# Fitting a minibinder to an ArsR domain protein

The binder covers a largely helical, hydrophobic surface on its target, a bacterial ArsR domain regulatory protein from a mine drainage metagenome.

Target sequence: MISSDNANKAVERLVDLGICTVEAINNAKTEAEKLMTPAYEARLRHLEKYLGAIAGSTRLRIIYLLSIREMCVCELESALKLSQSTTSHHLSVLEQTGILQRKRRSRRVFYILNRHRLTNDLVDILKGPGEDDI

Starting binder, 71 residues long: DDDEDADMSPEEYARAHREFLRAVAEFLRLIREMEANGDDDDEAEDRVFRALLRVLRLFSRLYRYARRQNQ

Modelled complex:
């Protein structure tokens, strides 16, 4: 199943971020078209959603705050100076990436950054598929 | 203003771009060292995580700039 949605945009964003050259991306596009599968396309869409979630300035601030320690929503609201609804929205977007865990402590729900998951995800993204084979 | 890095000059972008590439290389180097030498203690994992946070900070700056240029 070929999708025109976000596969090319994800690769172009990597070029814009300086991870790859334009020529390397063009060569990779040619190779990817030969190897493109529905699973590969789904992975590229997932990576685009993932990168968009963690690159947002508010959500990156949440990641930095939670790297210090676990926090409840009210602590995040106070640190970010945002409403509960806005803060909860950002947390929901980050939860969809799988890098946040929720735990109940007494009467509060705390958010915890899964540092290993975030690290492994970024290793996978930054190495690319070919580097793992070589 | 809306974002600190939204209006980077081309020269500032190129500099941030080089910093990002160095940060990615350092992060991946630390990962390879942990794999080659076996897993070390919490200090090694913290060093890797701090390198990752630096990559994310630089990535966020470049990503927002690149997104505006592609609009």
């Amino acid at each position: 199943m070929i999708s025109s949605d976000n596969a090319n945009k994800a690769v172009e964003r990597l070029v814009d971020l300086g991870i790859c050259t334009v020529e390397a991306i063009n060569n990779a596009k040619t190779e990817a078209e030969k190897l493109m599968t529905p699973a590969y396309e789904a992975r590229l869409r997932h990576l685009e959603k993932y990168l968009g979630a963690i690159a947002g300035s508010t959500r990156l601030r949440i990641i930095y705050l939670l790297s210090i320690r676990e926090m409840c929503v009210c602590e995040l609201e106070s640190a970010l100076k945002l409403s509960q609804s806005t803060t909860s929205h950002h947390l929901s977007v980050l939860e969809q990436t799988g890098i946040l865990q929720r735990k109940r402590r007494s009467r509060r729900v705390f958010y915890i950054l899964n540092r290993h998951r975030l690290t492994n995800d970024l290793v996978d993204i930054l190495k690319g598929p070919g580097e793992d084979d070589i | 203003d809306d974002d600190e890095d939204a209006d980077m000059s081309p020269e500032e972008y190129a500099r941030a771009h080089r910093e990002f590439l160095r940060a990615v290389a350092e992060f991946l180097r630390l990962i390879r060292e942990m794999e080659a030498n076996g897993d070390d203690d919490d200090e090694a994992e913290d060093r890797v995580f701090r390198a990752l946070l630096r990559v994310l900070r630089l990535f966020s700056r470049l990503y927002r700039y690149a997104r505006r240029q592609n609009q």

All structures and effects on binding described here are computed, not measured in a laboratory. Each design edits the best binder so far, called the baseline. Residues belong to the binder unless marked as the target's.

## Design 1

Would Leu21Arg/Ile31Val/Leu53Phe make a stronger or a weaker binder?

Stronger, by prediction, and it becomes the baseline. On helix 2, Leu53 touches and forms a backbone hydrogen bond with target Tyr64, whereas the larger Phe53 spans target Leu60, Ile63 and Tyr64. On helix 1, Val31 still meets target Val123, now joined by Leu28, and position 21 makes no lasting contact. Broader hydrophobic coverage may explain the gain, though no edit is isolated.

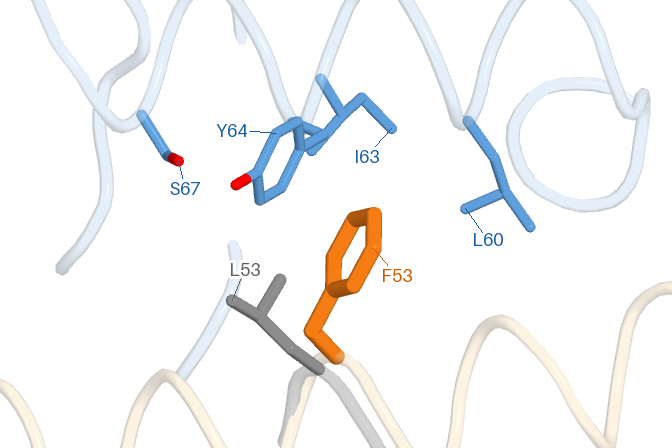
Leu53Phe, old side chain gray and new orange, with target Leu60, Ile63, Tyr64 and Ser67 in blue. Each close-up shows one of several predicted models, with close polar atoms joined by dashes; a bond that most other predictions lack is treated as absent in the text.

## Design 2

What is the binding outcome of Ala25Met/Phe27Val/Phe53Leu?

A predicted reduction. Phe27 on helix 1 covers target Thr119, Leu122, Val123 and Leu126, but valine reaches only the last. Leu53 retreats to target Tyr64, position 25 stays off the interface, and the binder shifts. Losing both rings probably leaves the surface underfilled.

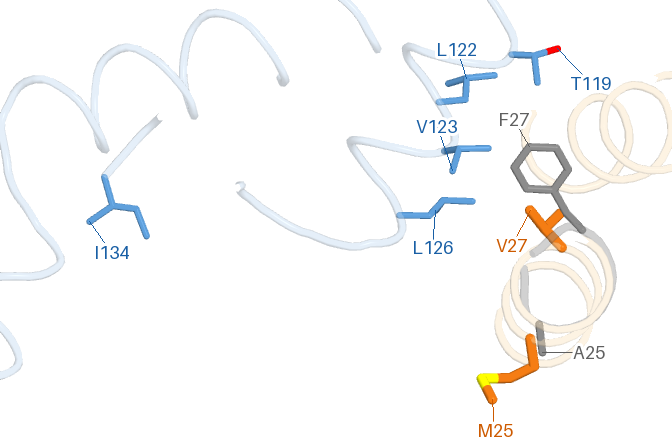
Phe27Val and Ala25Met, with target Thr119, Leu122, Val123 and Leu126.

## Design 3

True or false: would Phe49Met/Phe59His impair recognition of the target?

True, predicted recognition falls sharply. In the baseline, helix 2 sets Phe49 against target Ser67, Leu113, Arg115 and Leu118, and Phe59 against target Leu17, Ile19, Leu51 and Ala55. The variant cannot be placed reliably, so its contacts are unknown.

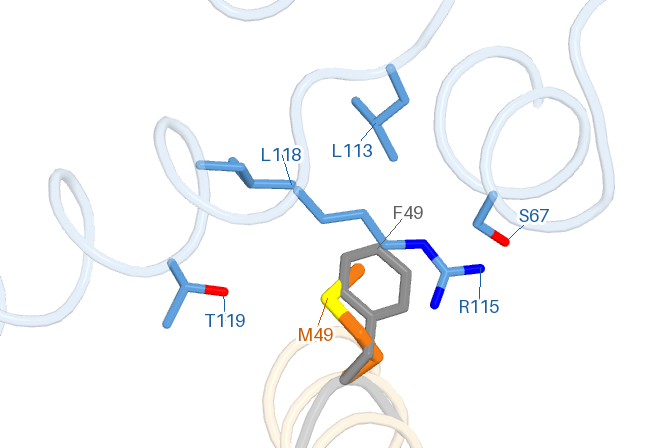
Phe49Met, with target Ser67, Leu113, Arg115 and Leu118.

## Design 4

Is Tyr13Phe/Phe49Met a stronger or a weaker candidate?

Weaker, as modelled. Removing the Tyr13 hydroxyl on helix 1 removes its hydrogen bond to the backbone of target Asp16. Of Phe49's partners, methionine keeps only target Arg115. Either loss could matter, even though Phe53 gains target Ser67.

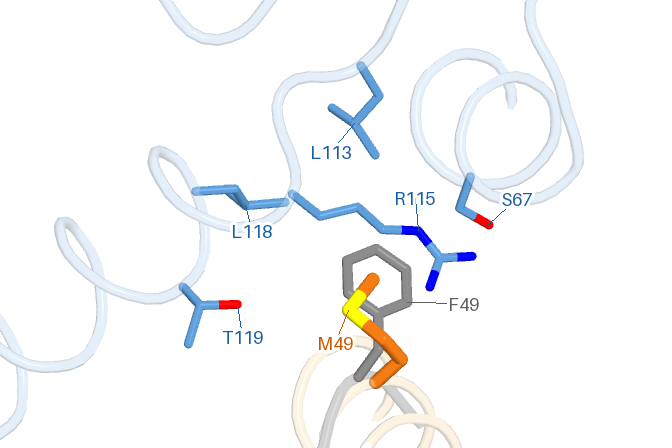
Phe49Met, with target Ser67, Arg115, Leu118 and Thr119.

## Design 5

What does Asp2Ala/Phe20Met/Arg21Leu do to binding?

It lowers the expected affinity. Phe20 on helix 1 rests against target Ile19, a contact the more flexible methionine does not hold, which may explain the decline. Loop residue 2 stops grazing target Ser57, and position 21 remains unengaged.

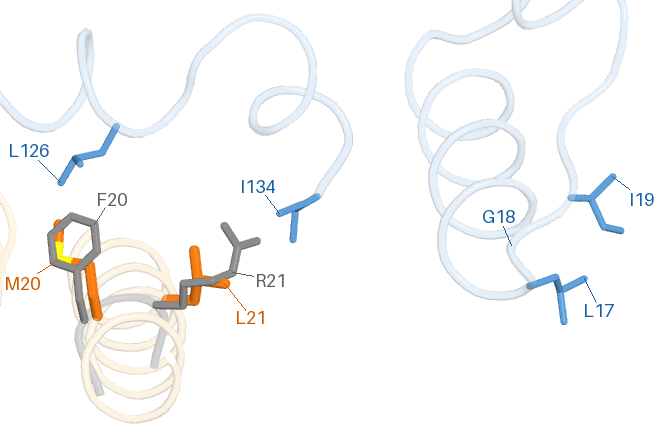
Phe20Met and Arg21Leu, with target Leu17, Ile19 and Leu126.

## Design 6

Is it true that Phe59His/Arg64Gln would impair recognition?

Yes, the computed loss is large. His59 keeps target Leu17 and Ala55 but loses target Ile19 and Leu51, while Gln64 gives up arginine's faint touch on target Ala55 and Ser57. In this pose, the more polar ring seems to sacrifice hydrophobic contact without gaining a hydrogen bond.

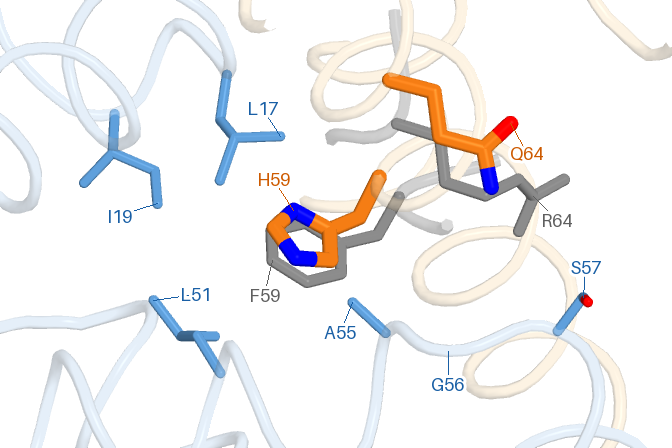
Phe59His and Arg64Gln, with target Leu17, Ile19, Leu51 and Ala55.

## Design 7

Would Arg32Met/Glu45Ala bind more strongly or more weakly?

Far more weakly, by prediction. Position 32 on helix 1 holds no contact either way, and position 45 on helix 2 still skims target Arg115 but no longer target His116. These small changes do not explain the drop.

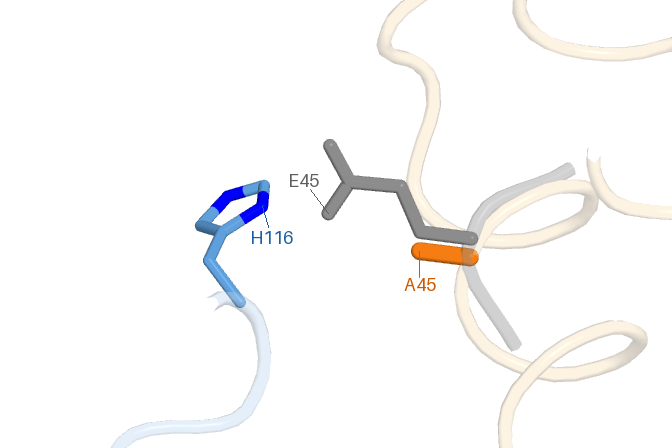
Glu45Ala, with target His116.

## Design 8

What is the binding outcome of Val24Ala/Phe49Met?

A predicted improvement, giving a new baseline. Ala24 on helix 1 retains target Leu126, which Leu28 now also reaches. Met49 again keeps only target Arg115, whose salt bridge with Asp46 disappears, and Phe53 trades target Leu60 for target Ser67. Since Phe49Met also appears in weaker designs, its companion edit seems to matter, perhaps because alanine lets helix 1 settle closer.

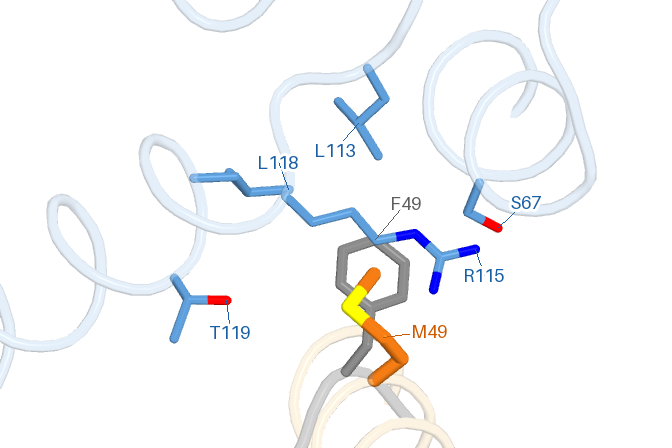
Phe49Met, with target Ser67, Leu113 and Arg115.

## Design 9

True or false: would Asp2Thr/Glu45Phe/Arg67Leu impair recognition?

True, modelled recognition suffers badly. Glu45 forms a salt bridge with target Arg115 in this baseline, while uncharged phenylalanine lies against target His116 instead. Leu28 loses target Lys127, and positions 2 and 67 change only glancing contacts. With design 7, this suggests that Glu45's charge is useful, though neither design isolates it.

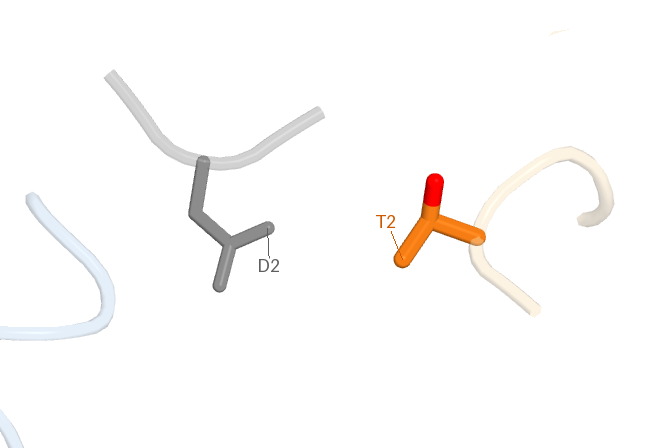
Asp2Thr, with the old binder laid onto the new pose and no target residue close enough to draw.

## Design 10

Is His17Ala/Phe59His/Arg64Phe a stronger or a weaker candidate?

Stronger, as computed, and it becomes the baseline. The binder shifts, and His59 hydrogen-bonds to the backbone of target Leu51 while touching target Ile54 and Ala55. Phe64 lies over target Ala55 and Gly56, replacing arginine's hydrogen bond to the backbone there. Ser60 moves its own bond from target Ala55 to target Gly56, and Ala17 on helix 1 releases target Leu17. Unlike in design 6, histidine finds a polar partner, which may explain why it is tolerated here.

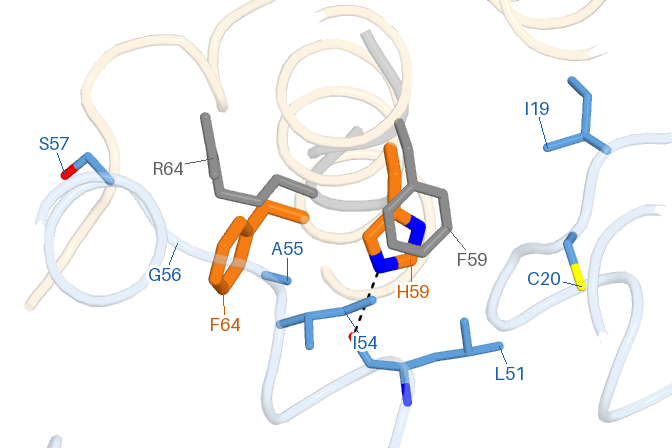
Phe59His and Arg64Phe, with target Leu51, Ile54, Ala55 and Gly56.

## Design 11

What does Arg21Leu/Leu28Met/Ser60Met do to binding?

It greatly reduces predicted binding, and no dependable bound arrangement emerges. In the baseline, Arg21 brushes target Val15, Leu28 meets target Val123 and Leu126, and Ser60 bonds to the backbone of target Gly56. Methionine lacks serine's hydroxyl and might crowd that loop, but the cause is unresolved.

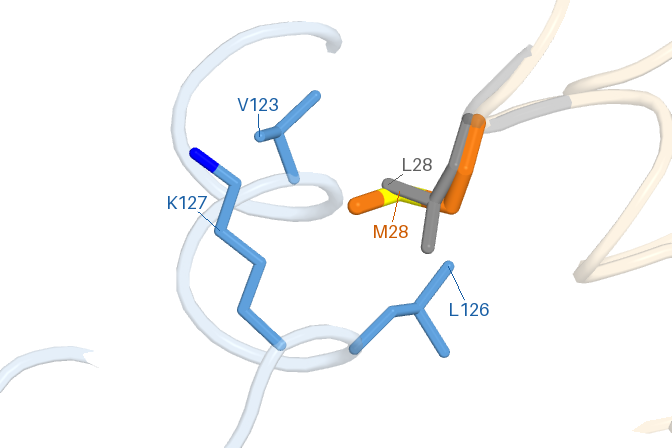
Leu28Met laid onto the earlier design's pose, with target Val123, Leu126 and Lys127.

## Design 12

Is it true that Ala14Arg/Gln69Arg would impair recognition?

No, predicted recognition holds steady, and the baseline stays. Neither position, one on each helix, engages the target before or after, so the added charges probably face solvent.

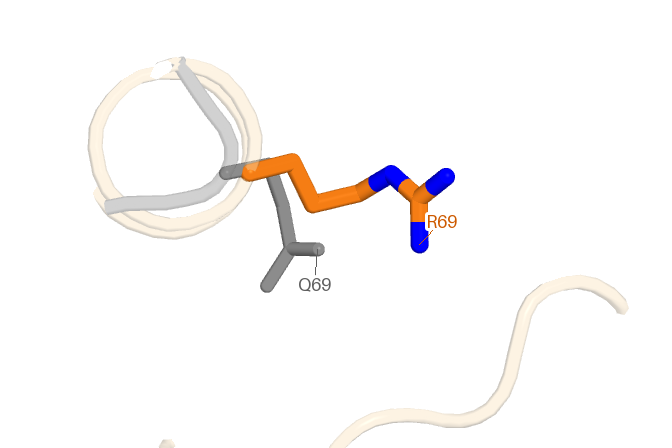
Gln69Arg, with no target residue close enough to draw.

## Design 13

Would Asp39Gly/Gln69Arg make a stronger or a weaker binder?

Neither; it is modelled as about equivalent and is not kept. Loop position 39 and position 69 remain off the interface. Ser60's hydrogen bond returns from target Gly56 to target Ala55, suggesting that either backbone partner can serve.

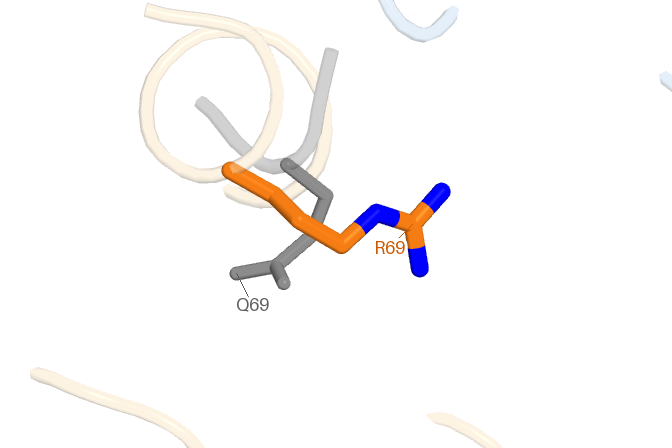
Gln69Arg, with no target residue in drawing range.

## Design 14

What is the binding outcome of Tyr13Arg/Leu52Val/His59Asn?

No meaningful shift is predicted, so the baseline stands. Asn59 loses target Ile54 and Ala55 but preserves the bond to the backbone of target Leu51, perhaps the more important feature. Val52 on helix 2 keeps target Leu118 and Leu122 while losing target Thr119. Leu56 gains target Ile63, and position 13 stays out of contact.

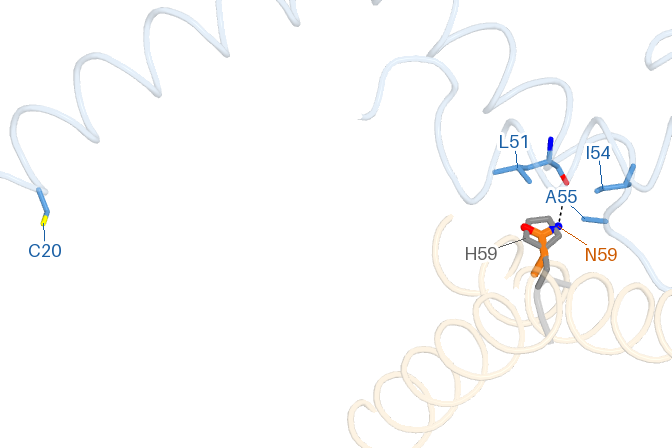
His59Asn, with target Cys20, Leu51, Ile54 and Ala55.

## Design 15

True or false: would Val48His/Arg57Phe impair recognition?

False, expected recognition is about the same, and the edits are not kept. On helix 2, His48 hydrogen-bonds to target Thr119, which valine only grazes, but Leu52 loses that same partner, possibly cancelling any gain. Position 57 merely skims target Leu60 with either side chain.

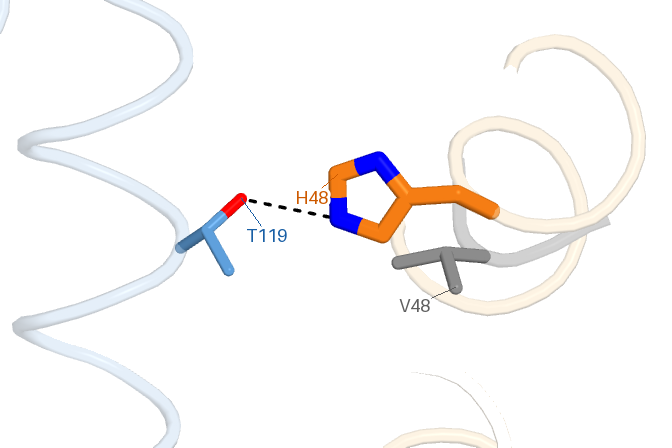
Val48His, with target Thr119.

## Design 16

Is Met49Gln/His59Met a stronger or a weaker candidate?

Much weaker, by prediction. Gln49 forms hydrogen bonds with target Ser67 and Arg115, but Met59 only rests against target Leu51, without histidine's bond to its backbone. The binder shifts and Leu56 loses target Ile54. The new polar contacts apparently cannot offset these losses.

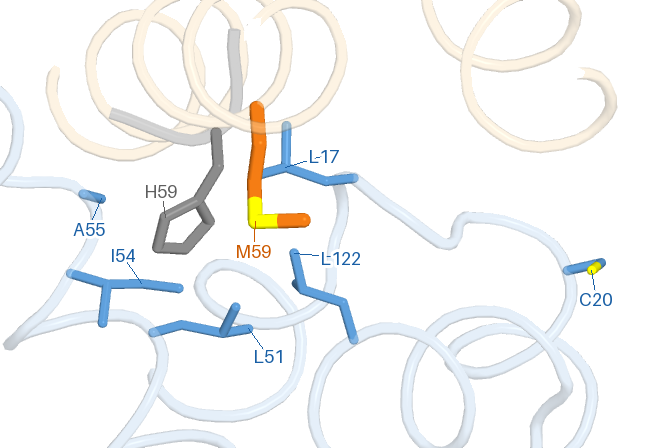
His59Met, with target Leu51, Ile54 and Ala55.

## What this target wants from a binder

Design 10 is the best overall, carrying the edits of designs 1, 8 and 10, and is predicted to bind far better than the starting binder.

Final sequence: DDDEDADMSPEEYARAAREFRRAAAEFLRLVREMEANGDDDDEAEDRVMRALFRVLRLHSRLYFYARRQNQ

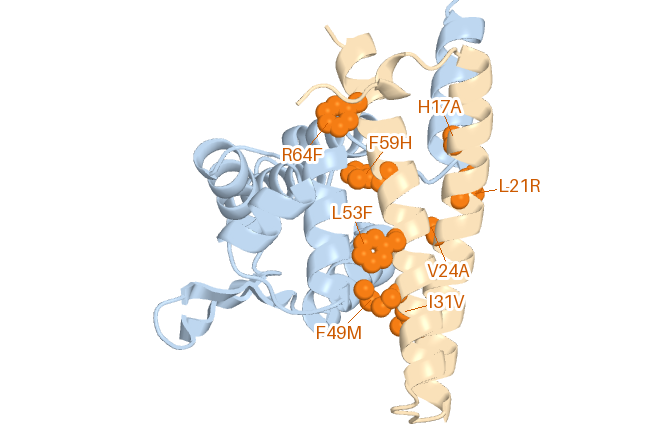
The final complex, target pale blue and binder pale orange, with side chains that differ from the start as orange spheres.

On helix 1, the predictions favor aromatic Phe27 and small Ala24, with hydrophobic Phe20, Leu28 and Val31, covering the patch around target Val123 and Leu126. On helix 2, they favor aliphatic side chains at 52 and 56 against target Leu122, Met49 against target Arg115, and Phe53 against target Ile63 and Tyr64.

Further along, they favor hydrogen bonds to the target's backbone from histidine or asparagine at 59 and serine at 60, with Tyr63 and Phe64 over target Ala55. Context matters, since Met49 and His59 each appear in both better and worse designs.

The predictions argue against shrinking Phe27 and Phe53, removing Glu45's charge, or placing methionine at 59 or 60, although each warning rests on combined edits. Changes at the outlying positions 14, 39 and 69 bring no predicted benefit.